The nanobody covered a mostly helical surface of its target, a PH domain-containing protein from Nitrobacteraceae. Exposed hydrophobic side chains lay there among polar and charged ones.

Target sequence, possibly one domain of the protein: MSWDKPFREPIELPDGNTLVSLRDAGAYITQLSPSEHDAKEWQTAMHCLIEAADYGGPVSFARLGVAQALHRHQEKVFDPTRKRSRWRKPGLS

Starting nanobody: QLQLVESGGGLVQAGGSMRLSCAASRNIYYYYMGWHRQAPGKQRELVAKIFLEFTAYADSVKGRFTISRDNTKNTVYLQMNSLKVEDTAVYYCAATELGSSDDYWGQGTQVTVSS

In silico complex, binder last:
């Protein structure tokens, strides 16, 4: 029930899909490659989701954390100077 | 200092089933736990992972493999059904604690699927 809490507004993903609940966001982050979900922004988002779901924390903080992580990820994709490979270890992702 | 020990691998006929276990030396509740595999001559690839109630699978194993965990035993499982020769690989258990960049790896267990 705690992970079923909805965001005040759904979070739109770049592919047009949306994250409606804390559960949707937790599942999304877990689907990311290890190198992605280990990034500080995604780790912060997961901490905020856990706080909202299990410890009475504000859902709005979780929403903000996920939105900021999405924006950080988008900046990496559009930055022409970033490294070509997203993975540090071949065969791990 | 997390230690991971895989078990359950071996030889199995195509179409068969096998369950791998990964015993952790401490509580794994806030760890991303996963199974990776490496076939001869290929790069190691993520097969499945679990964090809290959430799971994710490589497309090649969806519907055939199920990752699960028992937090009271600090153990993660990979149930592999409908096995194919292409599933032949060394399977590794891996873990990353939420909030950390350190990865922990087991020694691997061989799975061989014969036709």
């Amino acid at each position: 029930m705690s992970w079923d809490k909805p965001f005040r507004e759904p979070i739109e993903l770049p592919d047009g899909n949306t994250l409606v609940s804390l559960r949707d966001a937790g599942a999304y982050i877990t689907q990311l490659s290890p190198s992605e979900h280990d990034a500080k922004e995604w780790q912060t988002a997961m901490h905020c989701l856990i706080e909202a779901a299990d410890y009475g924390g504000p859902v709005s903080f979780a929403r903000l954390g996920v939105a900021q992580a999405l924006h950080r990820h988008q900046e990496k994709v559009f930055d022409p100077t970033r490294k070509r490979s997203r993975w540090r270890k071949p065969g791990l992702s | 200092q997390l230690q991971l020990v895989e078990s359950g691998g071996g030889l199995v006929q195509a179409g068969g089933s096998m369950r791998l276990s990964c015993a952790a030396s401490r509580n794994i509740y806030y760890y991303y736990m996963g199974w990776h595999r490496q076939a001869p001559g290929k790069q190691r690839e993520l097969v499945a992972k679990i964090f809290l109630e959430f799971t994710a699978y490589a497309d090649s194993v969806k519907g055939r493999f199920t990752i699960s965990r028992d937090n009271t035993k600090n153990t993660v499982y990979l149930q592999m059904n409908s096995l194919k020769v292409e599933d032949t690989a060394v399977y590794y258990c891996a873990a990353t604690e939420l909030g950390s960049s350190d990865d922990y790896w087991g020694q691997g267990t061989q799975v061989t699927v014969s036709s």

All structures and outcomes here were computed, and none was measured in a laboratory. Residues are numbered sequentially along each chain, without an antibody numbering scheme. Each trial changed the current lead, the best nanobody so far, and was compared with it. Only changes that improved the prediction were carried forward.

## Trial 1: positions 51 and 99

F to N at position 51 in CDR2, with G to Y at position 99 in CDR3, greatly reduced predicted binding. Binder F51 had rested against target M46 and I50, while the backbone of binder G99 had hydrogen-bonded to target Q43. The variant could not be placed reliably, so its contacts offered no explanation, and neither change could be blamed alone.

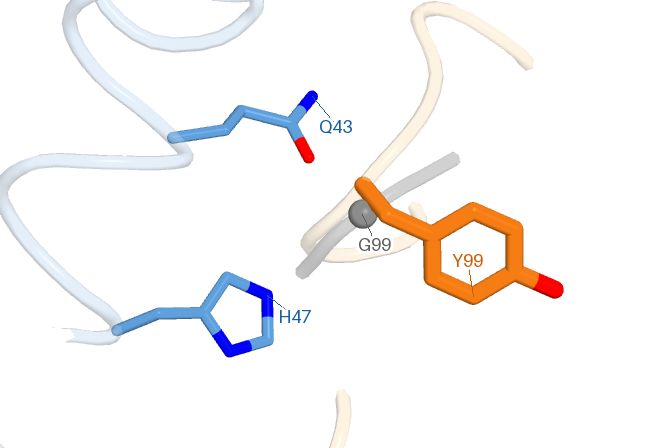
G to Y at position 99, overlaid on the earlier pose, with the old side chain gray, the new one orange and target Q43 and H47 blue. Throughout, dashed lines are the polar contacts of just the one model drawn; the text counts only contacts that most of the models share.

## Trial 2: position 32

Y to W at position 32 in CDR1 was strongly favored by the calculation. Tyrosine had contacted only target H37, whereas tryptophan also reached T30 and M46. The pose shifted, bringing binder A56 against target T30 and separating the like charges of binder D103 and target D38. The larger ring probably filled this space better. This variant became the current lead.

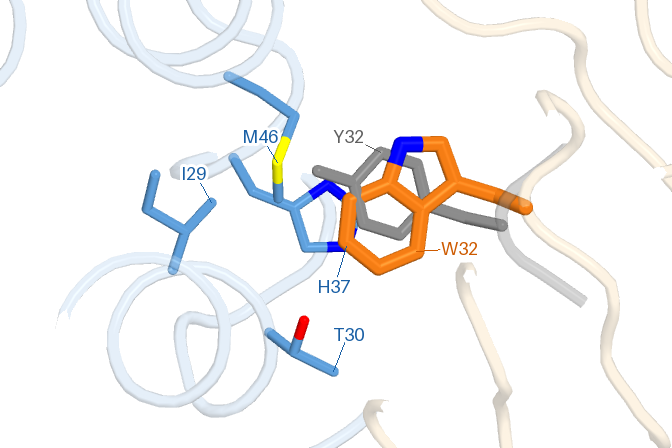
Y to W at position 32, with target I29, T30, H37 and M46.

## Trial 3: position 55

T to I at position 55 in CDR2 was predicted to be harmful. Both residues made the same backbone hydrogen bond to target Q31, so the contacts did not explain the decline.

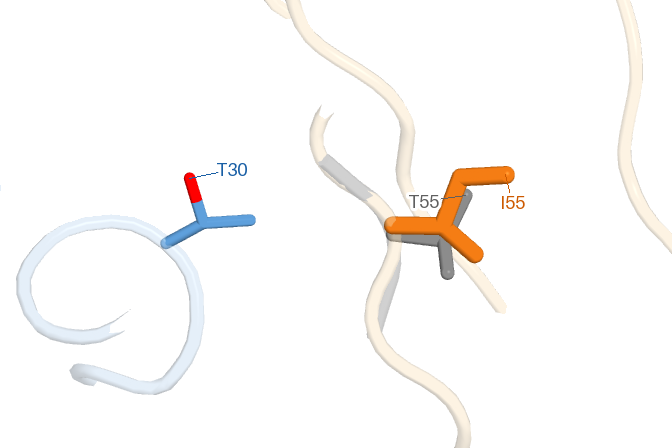
T to I at position 55, beside target T30.

## Trial 4: position 98

With L to S at position 98 in CDR3, the design was expected to be a much weaker binder. Leucine had lain against target M46 and H47. Serine made no lasting contact, and binder G99 lost its hydrogen bond to target Q43. The leucine probably both covered the helix and steadied its own loop.

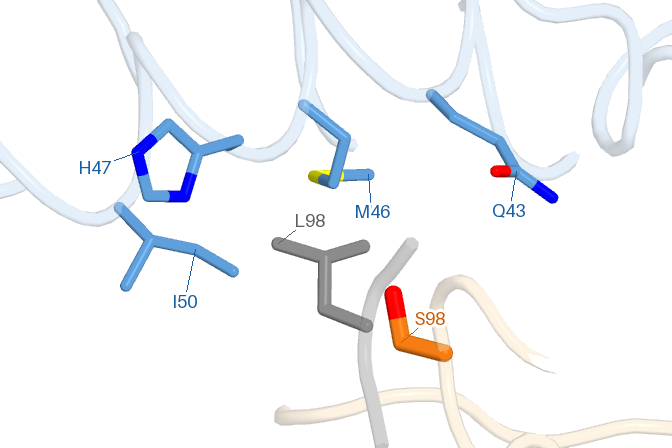
L to S at position 98, with target Q43, M46, H47 and I50.

## Trial 5: positions 29 and 54

Y to P at position 29 in CDR1 and F to I at position 54 in CDR2 were together strongly disfavored by the calculation. Binder Y29 had only grazed target D54, but binder F54 had nestled among target W3, R23, G26, A27 and T30. No dependable arrangement emerged for the variant. Losing the phenyl ring was a plausible cause, although proline could also have distorted CDR1.

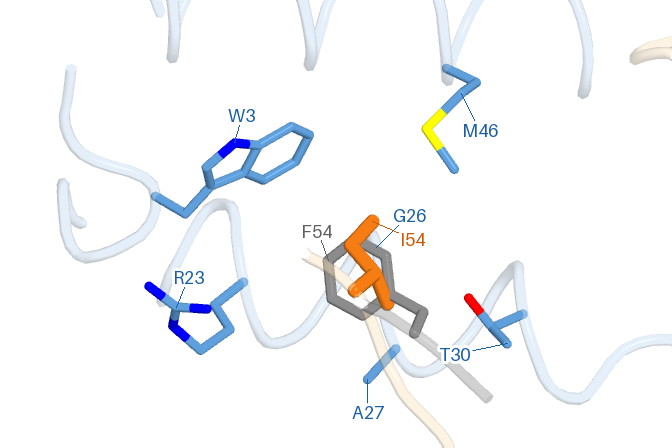
F to I at position 54, with target W3, R23, G26, A27 and T30.

## Trial 6: positions 49 and 51

K to L at position 49 and F to V at position 51, both in CDR2, sharply reduced predicted binding. The lysine had hydrogen-bonded to target H37 and the backbone of target T30 and L32, which a leucine side chain cannot do. Valine also offered less bulk than phenylalanine for covering target M46 and I50. Either loss could have mattered, but the modelled complex was too uncertain to tell.

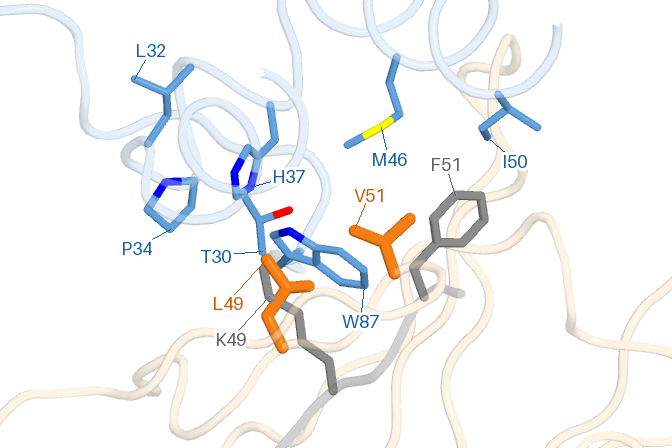
K to L at position 49 and F to V at position 51, with target T30, L32, H37, M46 and I50.

## Trial 7: position 99

G to L at position 99 was predicted to be very harmful. Leucine kept the backbone hydrogen bond to target Q43 and added packing against Q43 and H47, so the contacts did not account for the result. The loop may have needed a backbone shape that glycine adopts more easily.

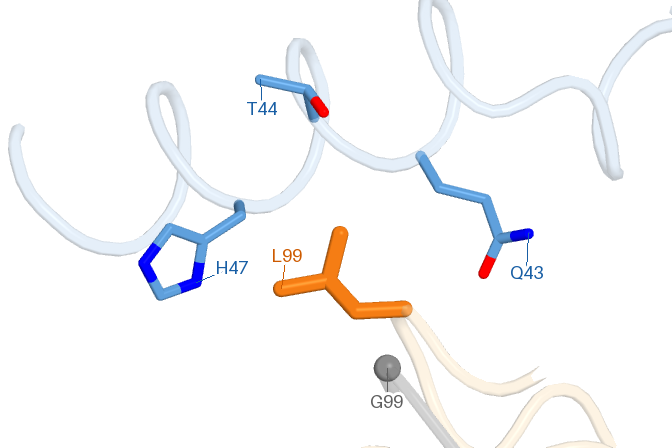
G to L at position 99, with target Q43, T44 and H47.

## Trial 8: positions 49 and 53

K to I at position 49, with E to Q at position 53 in CDR2, was expected to give a much weaker binder. Isoleucine lost the lysine's hydrogen bonds and merely brushed target T30 and H37. Neutral glutamine lost the glutamate's salt bridge to target R23. Both polar anchors went at once, so their costs could not be separated.

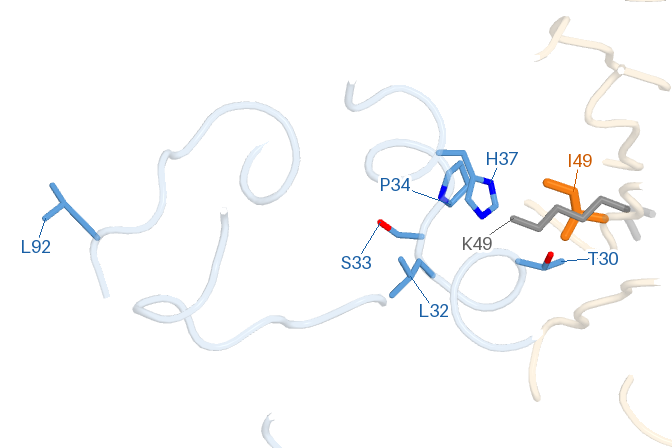
K to I at position 49, with target T30, L32, S33, P34 and H37.

## Trial 9: positions 51 and 52

F to I at position 51 and L to R at position 52, neighbors in CDR2, improved predicted binding. Isoleucine still covered target M46 and I50. Arginine preserved the leucine's contacts with target W3 and I50 and added a salt bridge to D54, plausibly because its long stem and charged tip suited this mixed surface.

Elsewhere, binder Y30 gained contact with target H47 and switched its hydrogen bond from target Y55 to E51, while binder A56 left target T30. Neither change could take sole credit, and both entered the current lead.

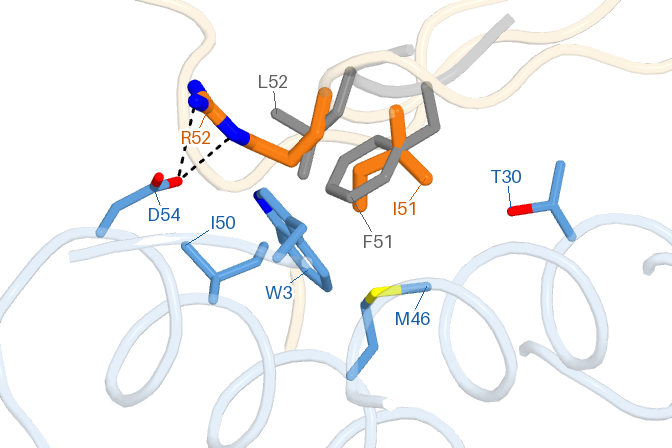
F to I at position 51 and L to R at position 52, with target W3, M46, I50 and D54.

## Trial 10: positions 52 and 103

R to F at position 52, with D to E at position 103 in CDR3, was heavily disfavored by the calculation. Phenylalanine still met target I50 but lost W3 and the salt bridge to D54. Binder Y30, I51 and L98 each lost some packing too. Neither acid at position 103 held a steady contact, making position 52 the likelier cause.

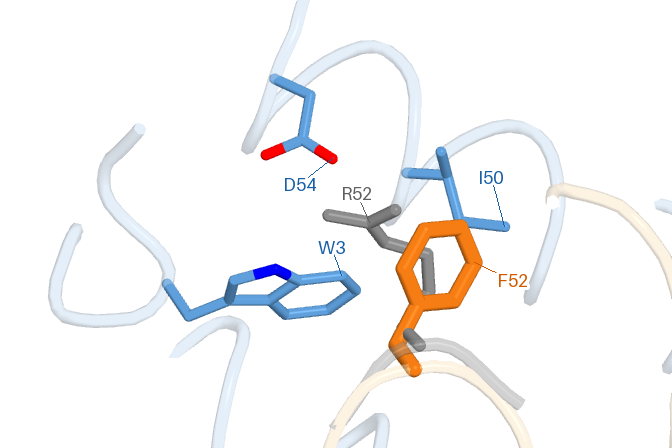
R to F at position 52, with target W3, I50 and D54.

## Trial 11: positions 29 and 51

Y to M at position 29 and I to P at position 51 were jointly predicted to be very harmful. The tyrosine had only skimmed target I50 and Y55, whereas the isoleucine had sat against M46 and I50. The variant's placement was unreliable. Proline may have disturbed the CDR2 backbone, but it was not tested alone.

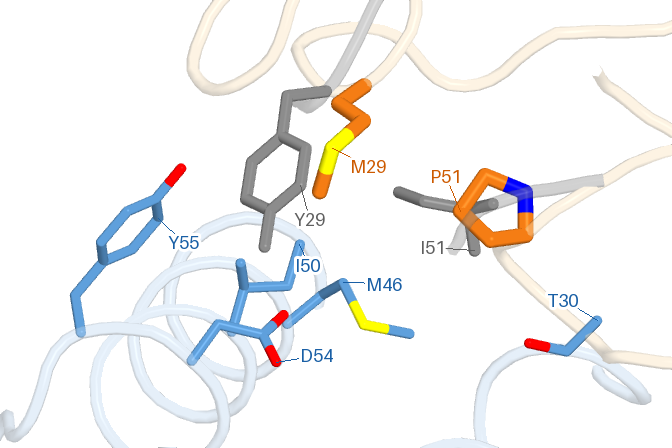
Y to M at position 29 and I to P at position 51, overlaid on the earlier pose, with target M46, I50, D54 and Y55.

## Trial 12: position 29

Y to S at position 29 was predicted to be helpful. In place of the tyrosine's glancing contacts, serine formed a hydrogen bond to target Y55. Its shorter side chain apparently put a hydroxyl at a more useful distance. The change joined the current lead.

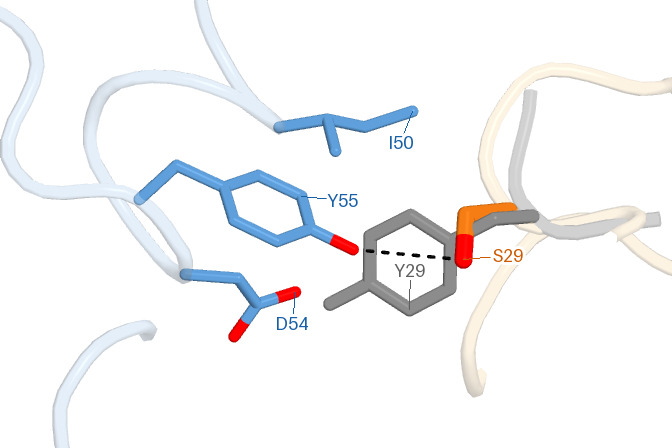
Y to S at position 29, with target I50, D54 and Y55.

## Trial 13: position 52

After R to L at position 52, predicted binding was greatly reduced. Leucine retained contact with target W3 and I50 but could not pair with D54. Binder S29 also lost its bond to target Y55, and binder E53 its contact with target W3. This single change suggested that hydrophobic contact alone could not replace the arginine's charge.

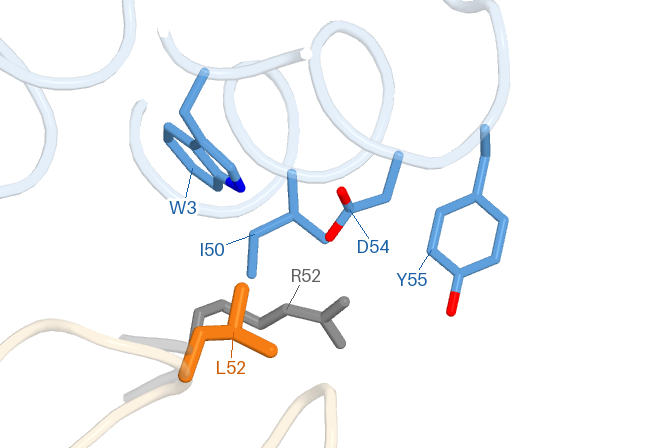
R to L at position 52, with target W3, I50, D54 and Y55.

## Trial 14: position 55

T to S at position 55 left predicted binding essentially unchanged. The backbone hydrogen bond to target Q31 gave way to faint contact with T30 and Q31, suggesting that the bond contributed little. The current lead kept threonine.

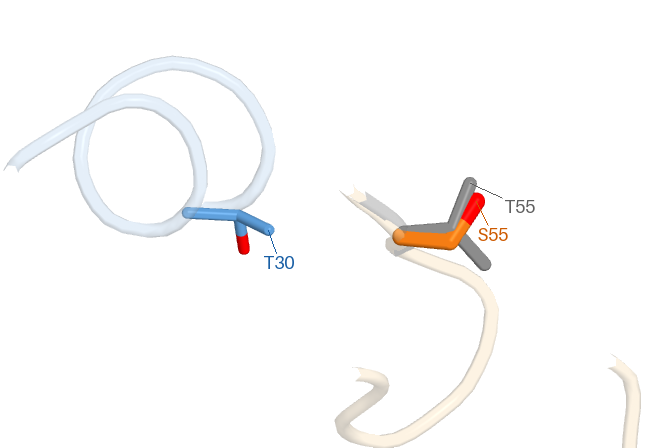
T to S at position 55, beside target T30.

## Trial 15: position 32

W to I at position 32 was strongly disfavored by the calculation. Tryptophan had spanned target I29, T30, H37 and M46, while isoleucine reached only H37. Binder K49 also lost its hydrogen bond to that histidine. Like tyrosine, isoleucine seemed too small to cover the patch.

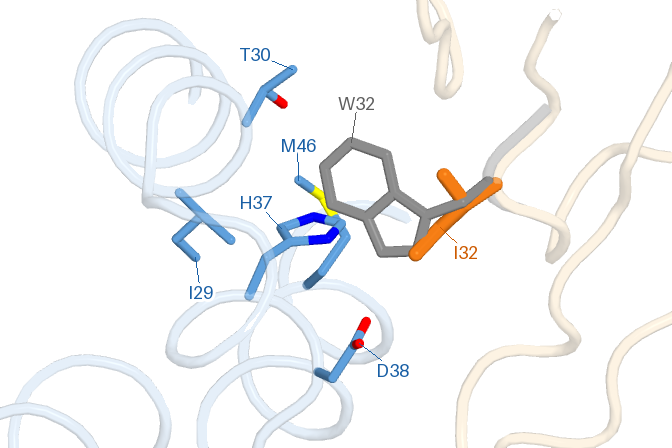
W to I at position 32, with target I29, T30, H37, D38 and M46.

## Trial 16: position 53

E to N at position 53 was expected to make a much weaker binder. Glutamate had leaned on target W3 and formed a salt bridge with R23, and the shorter, neutral asparagine did neither. The pose shifted, and binder R52 also lost target W3. Charge and reach may both have mattered.

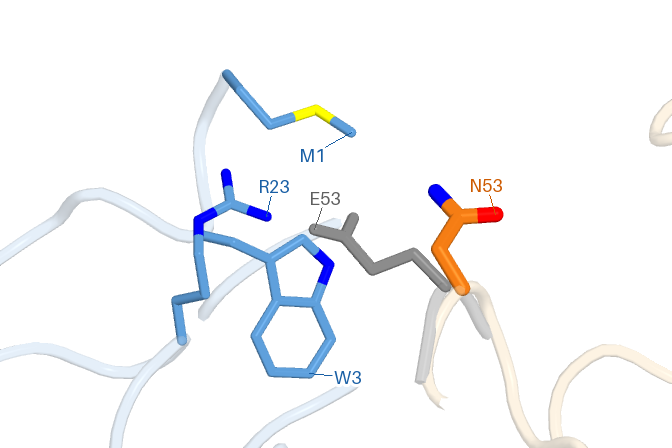
E to N at position 53, with target M1, W3 and R23.

## Trial 17: position 55

T to A at position 55 was predicted to be harmless but brought no gain, so threonine stayed. Alanine lost the backbone bond to target Q31 and only brushed T30. As with serine, a small residue appeared sufficient.

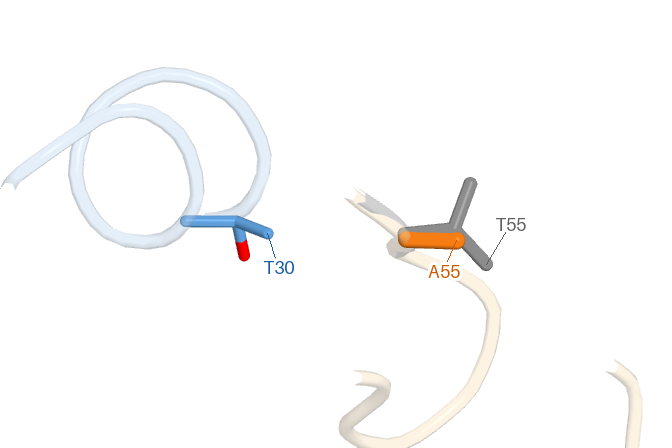
T to A at position 55, beside target T30, with the earlier binder overlaid on the new pose.

## What the predictions favored

The best design carried Y to S at position 29, Y to W at position 32, F to I at position 51 and L to R at position 52. Its interface was confidently modelled, and it was expected to be a much stronger binder than the starting nanobody.

Its sequence: QLQLVESGGGLVQAGGSMRLSCAASRNISYYWMGWHRQAPGKQRELVAKIIREFTAYADSVKGRFTISRDNTKNTVYLQMNSLKVEDTAVYYCAATELGSSDDYWGQGTQVTVSS

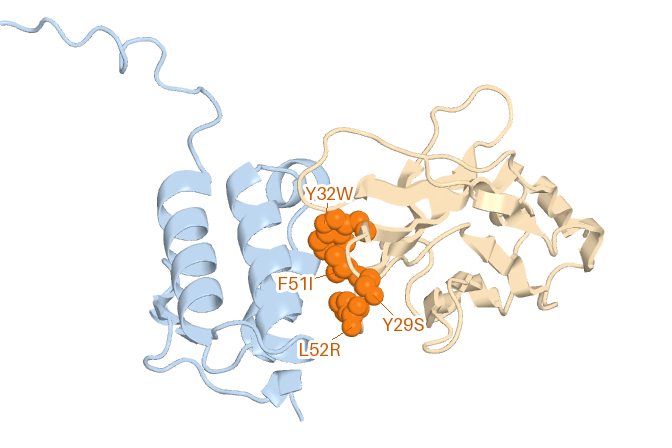
The whole final complex, with the target pale blue, the binder pale orange and side chains that differ from the start as orange spheres.

The predictions favored broad packing supported by well-placed polar groups. On the binder, that meant a large tryptophan ring at position 32 and a hydrophobic leucine at 98, both reaching target M46. It also meant complementary charges, with arginine at 52 facing target D54 and glutamate at 53 facing target R23. A small hydroxyl side chain at 29 and glycine at 99 were preferred as well.

Less certain, because they were changed only in pairs, were the hydrogen-bonding lysine at 49, a hydrophobic residue at 51 and phenylalanine at 54. Binder Y30 made extensive contact but was never varied. Position 55 accepted threonine, serine or alanine, though isoleucine was disfavored. Above all, the calculations argued against shrinking the side chains at 32 and 98, removing the charge at 52 or 53, and adding bulk at 99.